Side-chain changes in an antibody against a WWE domain protein

The starting design is an antibody Fv modelled against a WWE domain-containing protein from Bdelloidea, of which the sequence here may be a single domain. All three heavy chain CDR loops meet the target, with a smaller share falling to the light chain.

Target: MAGESGQWFWNAAQNPFSPNTPAQWEPYSAQDNAKIEQSLKNKDTKAELASHHIFFKERMQVHKSDFQKQRPVKRDPPPPK

Starting design: VH: QVQLQESGPGLVKPSETLSLTCTVSGFISRRDVIHWVRQAPGKGLEWLGVIIGSGIKEYNTPFTSRLTISVDTSKNQFSLKLSSVTAADTAVYYCARMFDKTLGHWGQGTLVTVSS VL: EIVLTQSPDFQSVTPKEKVTITCRASQSVGSYLHWYQQKPDQSPKLLIKHASTLESGIPSRFSGSGSGTDFTLTINSLEAEDAATYYCQQGYSLPATFGQGTKLEIK

Predicted structure:
């Protein structure tokens, strides 16, 4: 399975925005990854998960109830144009 | 310890765009969260939207076609524009910063009157 | 959208008495319910966070209780300075919503 499918990860590090903190990339579950991939395919600005939104342009996971809970996300391979 | 100060035009004509700024007394981090809330004279509090220092934002549904919220970290400012205003948009406008998962820090508010 | 309904809308009260204000949510908000005090010509001030946690600097005569859909703000032994309008606010989901407010006046 090549080209269009990808795996999304979130940075589980304690201080994920600190330049001195190594990233701890954790994969999303298959169920969540499928939701994220569907929203990406639909060209949505964000994907909705149970407790979080994934903002594609900003490459950010943000908690629905606490906007201070933010974490970087990435896709491997990078998303198509 | 963060101070917030709204500023705006005071008076705006119907059909025009009102523009407000919320100046932060420090620097804006990418994790800062600012909410905009307004209060018509004698009325309750109405939530308009939220923005994060990184630029992520969400609007209250009735305002999605007229409202723009933005951030300029180089100026330590958040901004709000509301287009096509009517008398119903007359209100005191507040910015409020999330602290400890709640709106613990509010600016003083700025009154905007929409009148011919 | 989650509607918050406060009761009463208005109450005239005597100093040193106990005051109870209720807030009912149209659906469960868990413990994500917060209370604010607003005096005339002032910004709202956070009193109680997460249903029952007293904000730093707020007098202990204020307390909150409840979870889910039914919440209560209590002022034990009202002071004259407590004359204000009180709002509940849910932080469970966007849009954030406020109750319509409860105005307390001193007799």

Residues are numbered sequentially along each chain, not by an antibody scheme. Every structure and outcome described here is computed rather than measured.

The interface centres on target Phe67, a loop residue surrounded by heavy Val33, Val50, Ile52 and Glu58 and light Leu94. Heavy Ile56 reaches the neighbouring strands, while heavy Met98 and Lys101 meet the polar residues flanking target Phe67. Each candidate makes one mutation in the template, the best design so far, and is compared with it.

Q: What happens when heavy Val50 goes to Tyr?

A: Predicted affinity is lower. This CDR-H2 valine lies against target Phe67, and with tyrosine the model finds no reliable placement for the antibody. The space may be too small for a second aromatic ring.

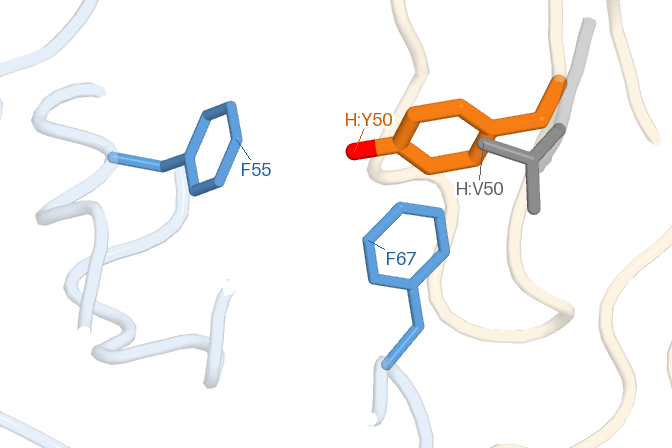
Heavy Val50 (gray) to Tyr (orange), with target Phe55 and Phe67 in blue. Only one of the repeated predictions is pictured each time, with dashes for its possible hydrogen bonds; the description keeps to bonds found in a majority of the models.

Q: What does light Gly91 to Ser do?

A: Computed binding is about the same, so the template stays. Either residue at this CDR-L3 position only grazes target Ser65. Elsewhere, a backbone hydrogen bond forms between heavy Asp100 and target Gln68, while that between heavy Arg31 and target Gln70 disappears.

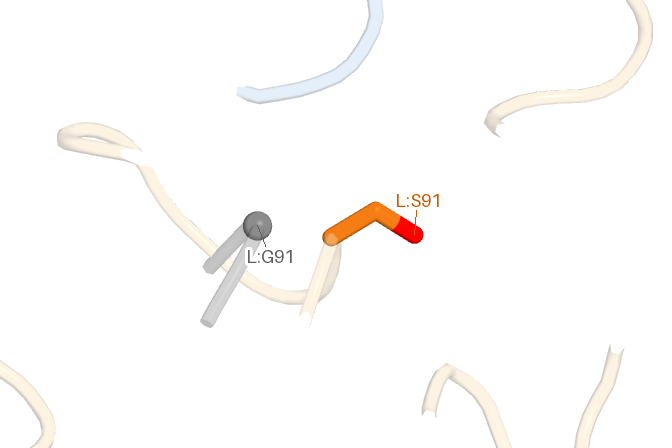
Light Gly91 to Ser, with no target residue near enough to draw.

Q: How does heavy Val33 to Tyr fare?

A: The calculation disfavors it. Valine in CDR-H1 rests against target Phe67 and Gln68, whereas the tyrosine candidate has no dependable bound structure. As at heavy position 50, crowding is a plausible cause.

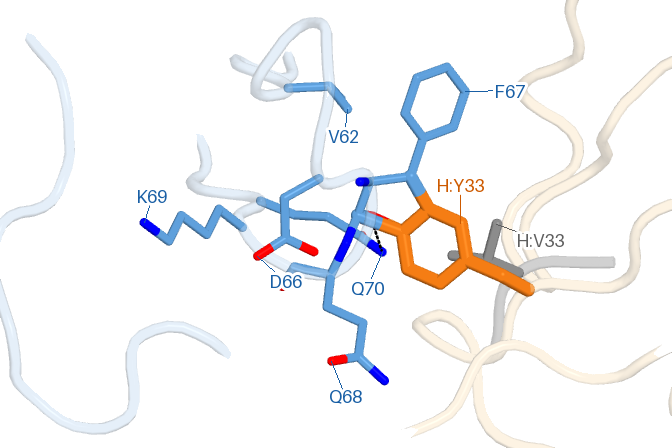
Heavy Val33 to Tyr, with target Val62 and Asp66 through Gln70.

Q: What about heavy Ile56 to Phe?

A: Computed binding goes down. The CDR-H2 isoleucine covers target Phe55, Glu58 and Met60. A ring might seem suited to this partly hydrophobic patch, but the modelled complex is too uncertain to show what phenylalanine does there.

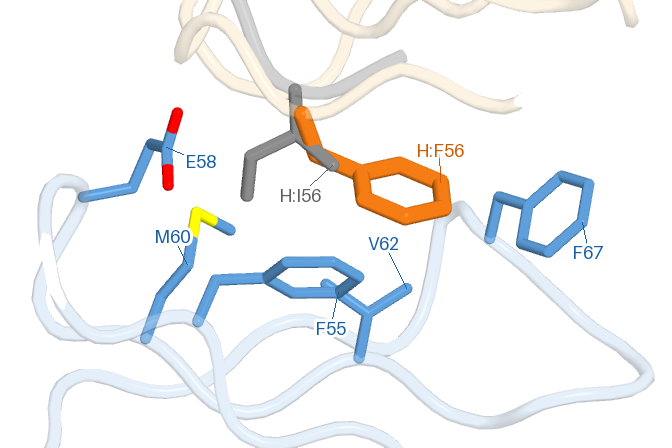
Heavy Ile56 to Phe, with target Phe55, Glu58 and Met60.

Q: What follows from light Leu94 to Ile?

A: Predicted affinity hardly moves, and leucine stays. Both isomers touch target Phe67 from CDR-L3, suggesting that this contact tolerates a change in branching.

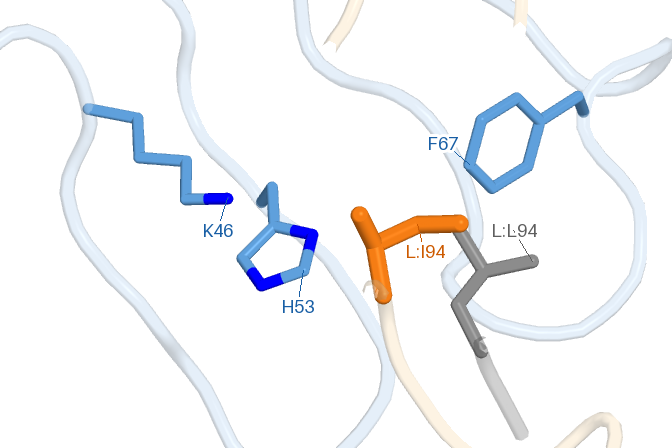
Light Leu94 to Ile, with target Lys46, His53 and Phe67.

Q: How does heavy Lys101 to Arg compare?

A: Predicted affinity is higher, and this candidate becomes the template. The CDR-H3 lysine touches target Asp66 but sits near the positive target Lys69. Arginine keeps the Asp66 contact, adds target Ser65 and, in this structure, avoids the close approach of like charges. Its broad guanidinium group may suit this polar loop better. The backbone bond from heavy Asp100 also appears as the one from heavy Arg31 goes, but that exchange brings no gain with light Ser91.

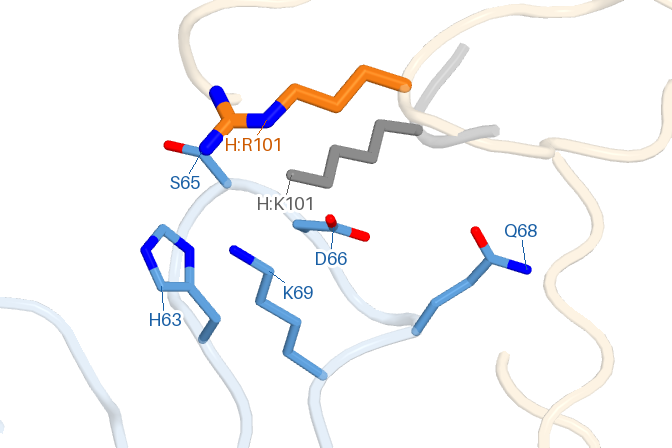
Heavy Lys101 to Arg, with target Ser65, Asp66 and Lys69.

Q: What does heavy Arg101 to Tyr do?

A: By the model, this candidate is less likely to bind. It gives up the arginine that meets target Ser65 and Asp66, and cannot be placed with confidence. Since lysine and arginine both reach the aspartate, a flexible, positive side chain may matter here.

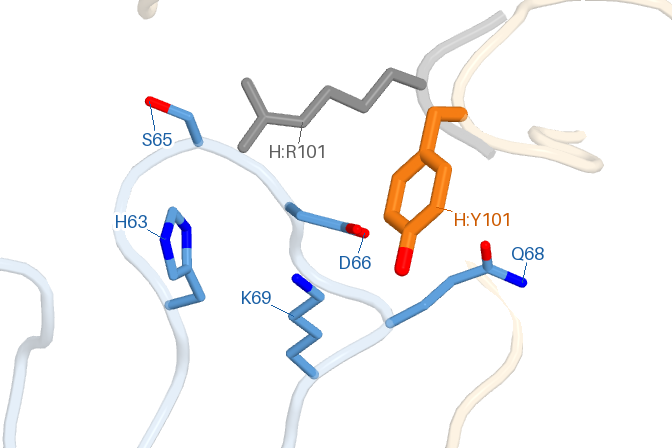
Heavy Arg101 to Tyr, laid onto the template's pose, with target Ser65, Asp66 and Lys69.

Q: What happens with heavy Ile52 to Val?

A: Computed binding holds roughly level, and isoleucine stays. In CDR-H2, isoleucine spans target Val62, Phe67 and Gln70, while the shorter valine reaches only Phe67. The outer contacts appear to contribute little.

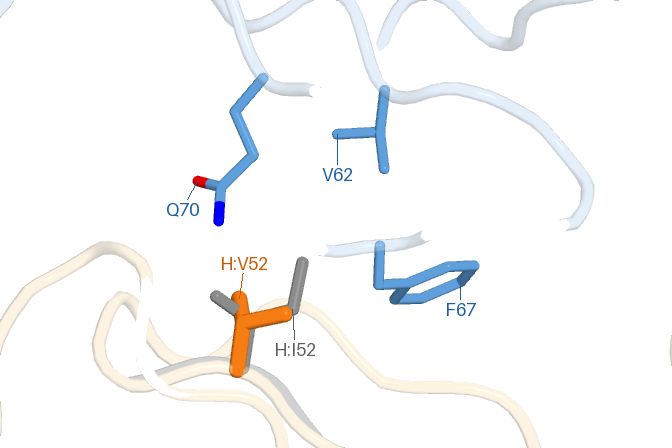
Heavy Ile52 to Val, with target Val62, Phe67 and Gln70.

Q: How does heavy Arg30 to Lys fare?

A: The calculation has no clear preference, so arginine remains. In the template, this CDR-H1 residue lies against target Phe17 and makes a backbone hydrogen bond to target Gln70. Lysine merely brushes Gln70, but heavy Arg31 takes over the bond, which may compensate.

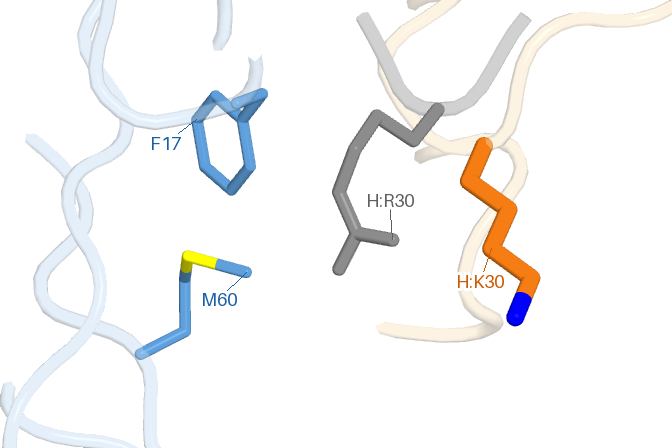
Heavy Arg30 to Lys, with target Phe17 and Met60.

Q: What about heavy Ile56 to Leu?

A: This mutation is predicted to destabilize the complex. Isoleucine's fit against target Phe55, Glu58 and Met60 gives way to an uncertain binding arrangement. The two side chains are the same size, so shape or backbone preference seems to matter beyond hydrophobicity.

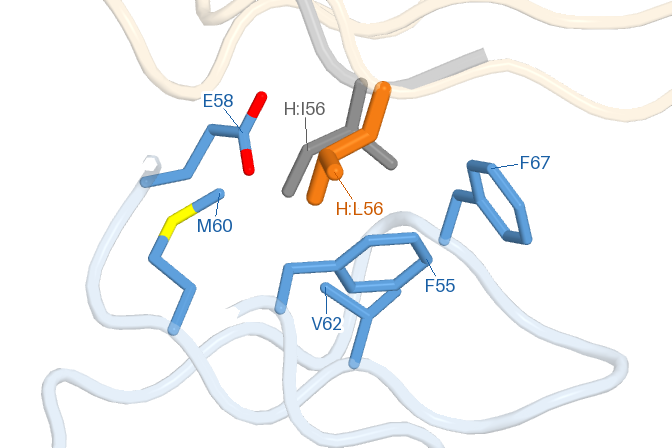
Heavy Ile56 to Leu, with target Phe55, Glu58 and Met60.

Q: What follows from heavy Met98 to Gln?

A: Predicted affinity is essentially unchanged, and the template stands. The CDR-H3 methionine here contacts target Asp66 and Phe67. Glutamine hydrogen bonds to Asp66 and meets target Gln68, with a backbone bond there too, while heavy Arg31 regains its bond to target Gln70. The new bonds may only repay the cost of taking polar groups out of water.

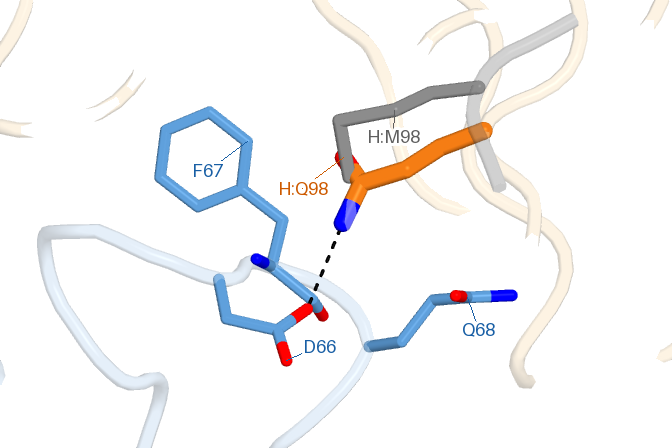
Heavy Met98 to Gln, with target Asp66, Phe67 and Gln68.

Q: And heavy Met98 to Asp?

A: The model finds it about as likely to bind, and methionine stays. Aspartate trades methionine's contacts for a backbone hydrogen bond to target Gln68, as heavy Asp100 loses its own. It also puts a negative charge beside target Asp66, and the contacts do not explain why that is tolerated.

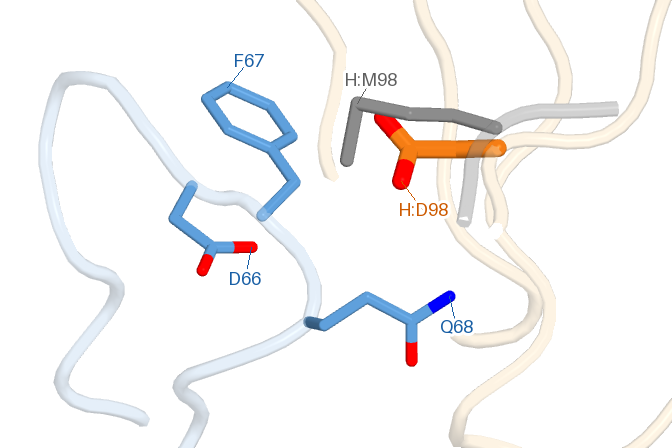
Heavy Met98 to Asp, with target Asp66, Phe67 and Gln68.

Q: What does heavy Glu58 to Leu do?

A: Computed binding changes little, so glutamate is kept. The salt bridge from CDR-H2 to target Lys46 is lost, but leucine leans on that lysine and still touches target Phe67. Nonpolar contact can apparently stand in for the charge pair.

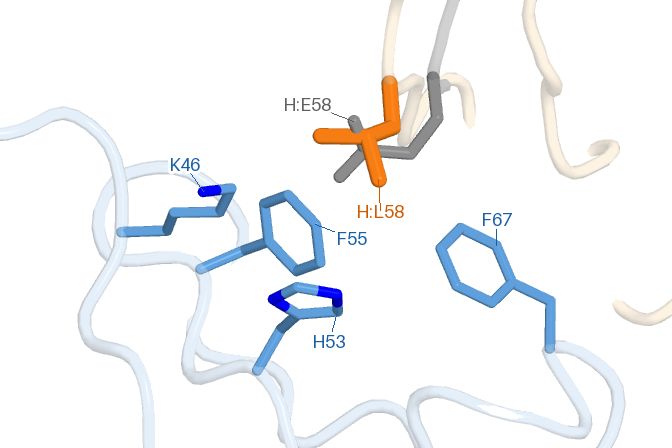
Heavy Glu58 to Leu, with target Lys46, His53, Phe55 and Phe67.

Q: How does heavy Ile56 to Pro compare?

A: Predicted affinity is far higher, making this the new template. Proline retains the contacts with target Phe55, Glu58 and Met60 and adds target Val62. Nearby, heavy Glu58 gains a hydrogen bond to target His53, though it also approaches the negative target Glu48. Heavy Arg31 recovers its backbone bond to target Gln70. Proline's ring restricts the backbone, and may hold CDR-H2 in a shape that fits this surface.

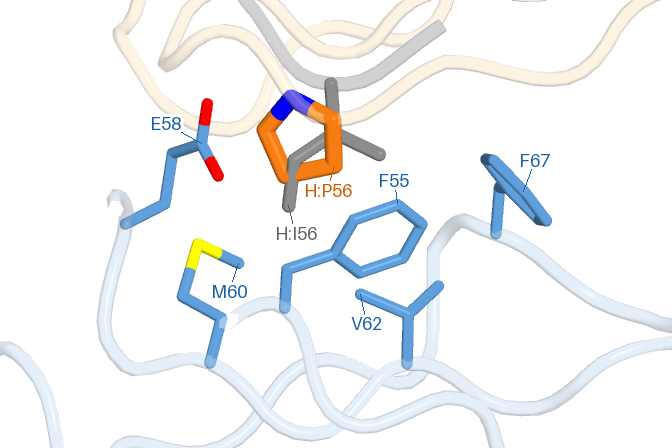
Heavy Ile56 to Pro, with target Phe55, Glu58, Met60 and Val62.

Q: What happens with heavy Ser54 to Gly?

A: Computed binding goes down. Serine only skims target Glu58 and Met60, and glycine skims just the former. Heavy Glu58 also draws away from target His53 and Glu48. With so little direct contact at stake, added flexibility in CDR-H2 is a possible cause.

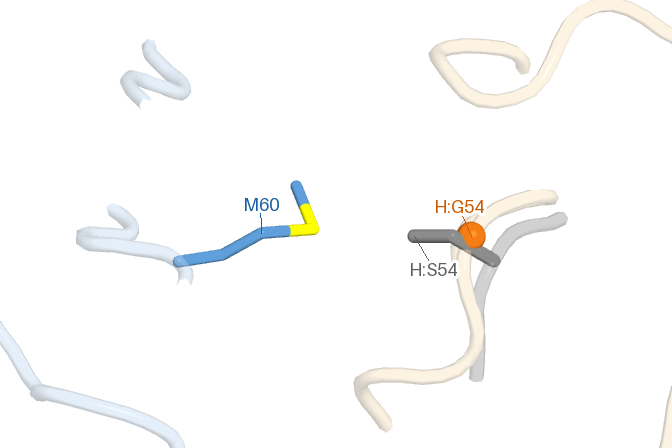
Heavy Ser54 to Gly, with target Met60.

Q: What about heavy Pro56 to Val?

A: The calculation strongly disfavors it. Valine touches everything proline does, plus target Phe67, yet heavy Glu58 loses its hydrogen bond and contact with target His53. Alongside the isoleucine, leucine and phenylalanine results, this suggests that loop geometry matters more here than added contact.

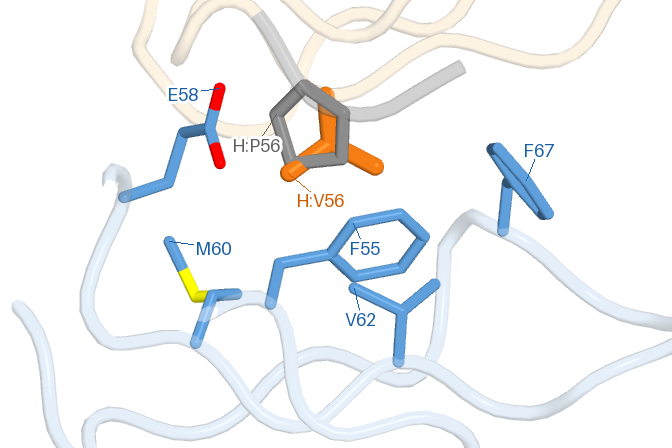
Heavy Pro56 to Val, with target Phe55, Glu58, Met60, Val62 and Phe67.

Q: How does heavy Met98 to Tyr fare?

A: It is predicted to stabilize the complex and is carried forward. In this template methionine touches only target Gln68. Tyrosine keeps that contact, lies against target Asp66 and hydrogen bonds to it, and heavy Phe99 now meets Gln68 as well. Glutamine bonds to Asp66 without benefit, so the ring may be what helps, although the two are tested in different templates.

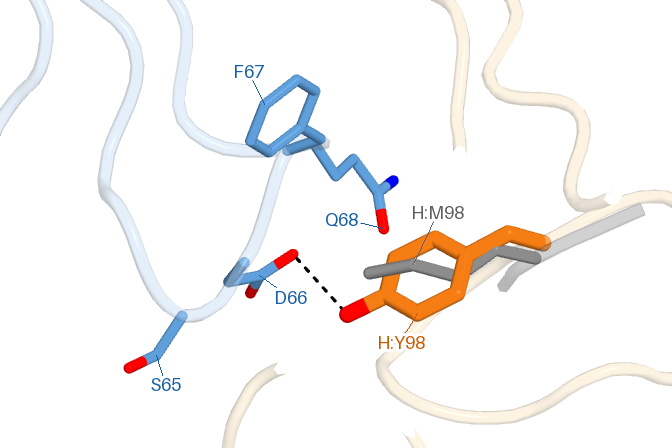
Heavy Met98 to Tyr, with target Ser65, Asp66, Phe67 and Gln68.

The best design overall combines heavy Ile56 to Pro, Met98 to Tyr and Lys101 to Arg. Its predicted affinity is far higher than the starting design's, and its interface is modelled with confidence.

Final design: VH: QVQLQESGPGLVKPSETLSLTCTVSGFISRRDVIHWVRQAPGKGLEWLGVIIGSGPKEYNTPFTSRLTISVDTSKNQFSLKLSSVTAADTAVYYCARYFDRTLGHWGQGTLVTVSS VL: EIVLTQSPDFQSVTPKEKVTITCRASQSVGSYLHWYQQKPDQSPKLLIKHASTLESGIPSRFSGSGSGTDFTLTINSLEAEDAATYYCQQGYSLPATFGQGTKLEIK

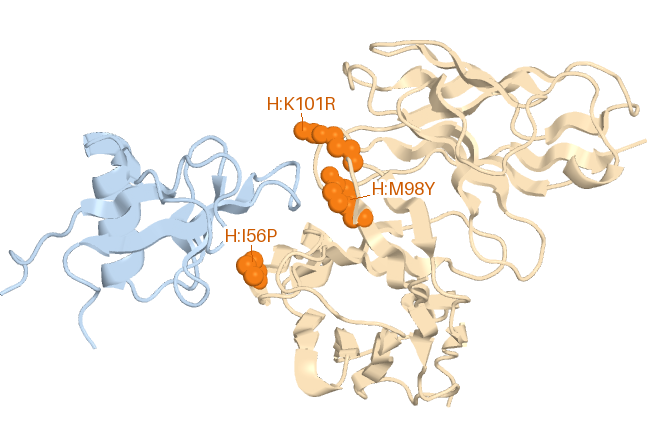
The final complex, with the target pale blue, the antibody pale orange and the mutated side chains as orange spheres.

The predictions favor a binder that surrounds target Phe67 with aliphatic side chains: valine at heavy 33 and 50, isoleucine or valine at heavy 52, and leucine or isoleucine at light 94. Over target Phe55 and Met60, they strongly favor proline at heavy 56, while heavy 58 accepts glutamate or leucine, at least before that proline is added. Target Asp66 is best met by heavy Tyr98 and Arg101. In the final structure the arginine forms a salt bridge with it, although target Lys69 is again close by.

The substitutions to avoid, by these calculations, are tyrosine at heavy 33, 50 or 101, glycine at heavy 54, and phenylalanine, leucine or valine at heavy 56.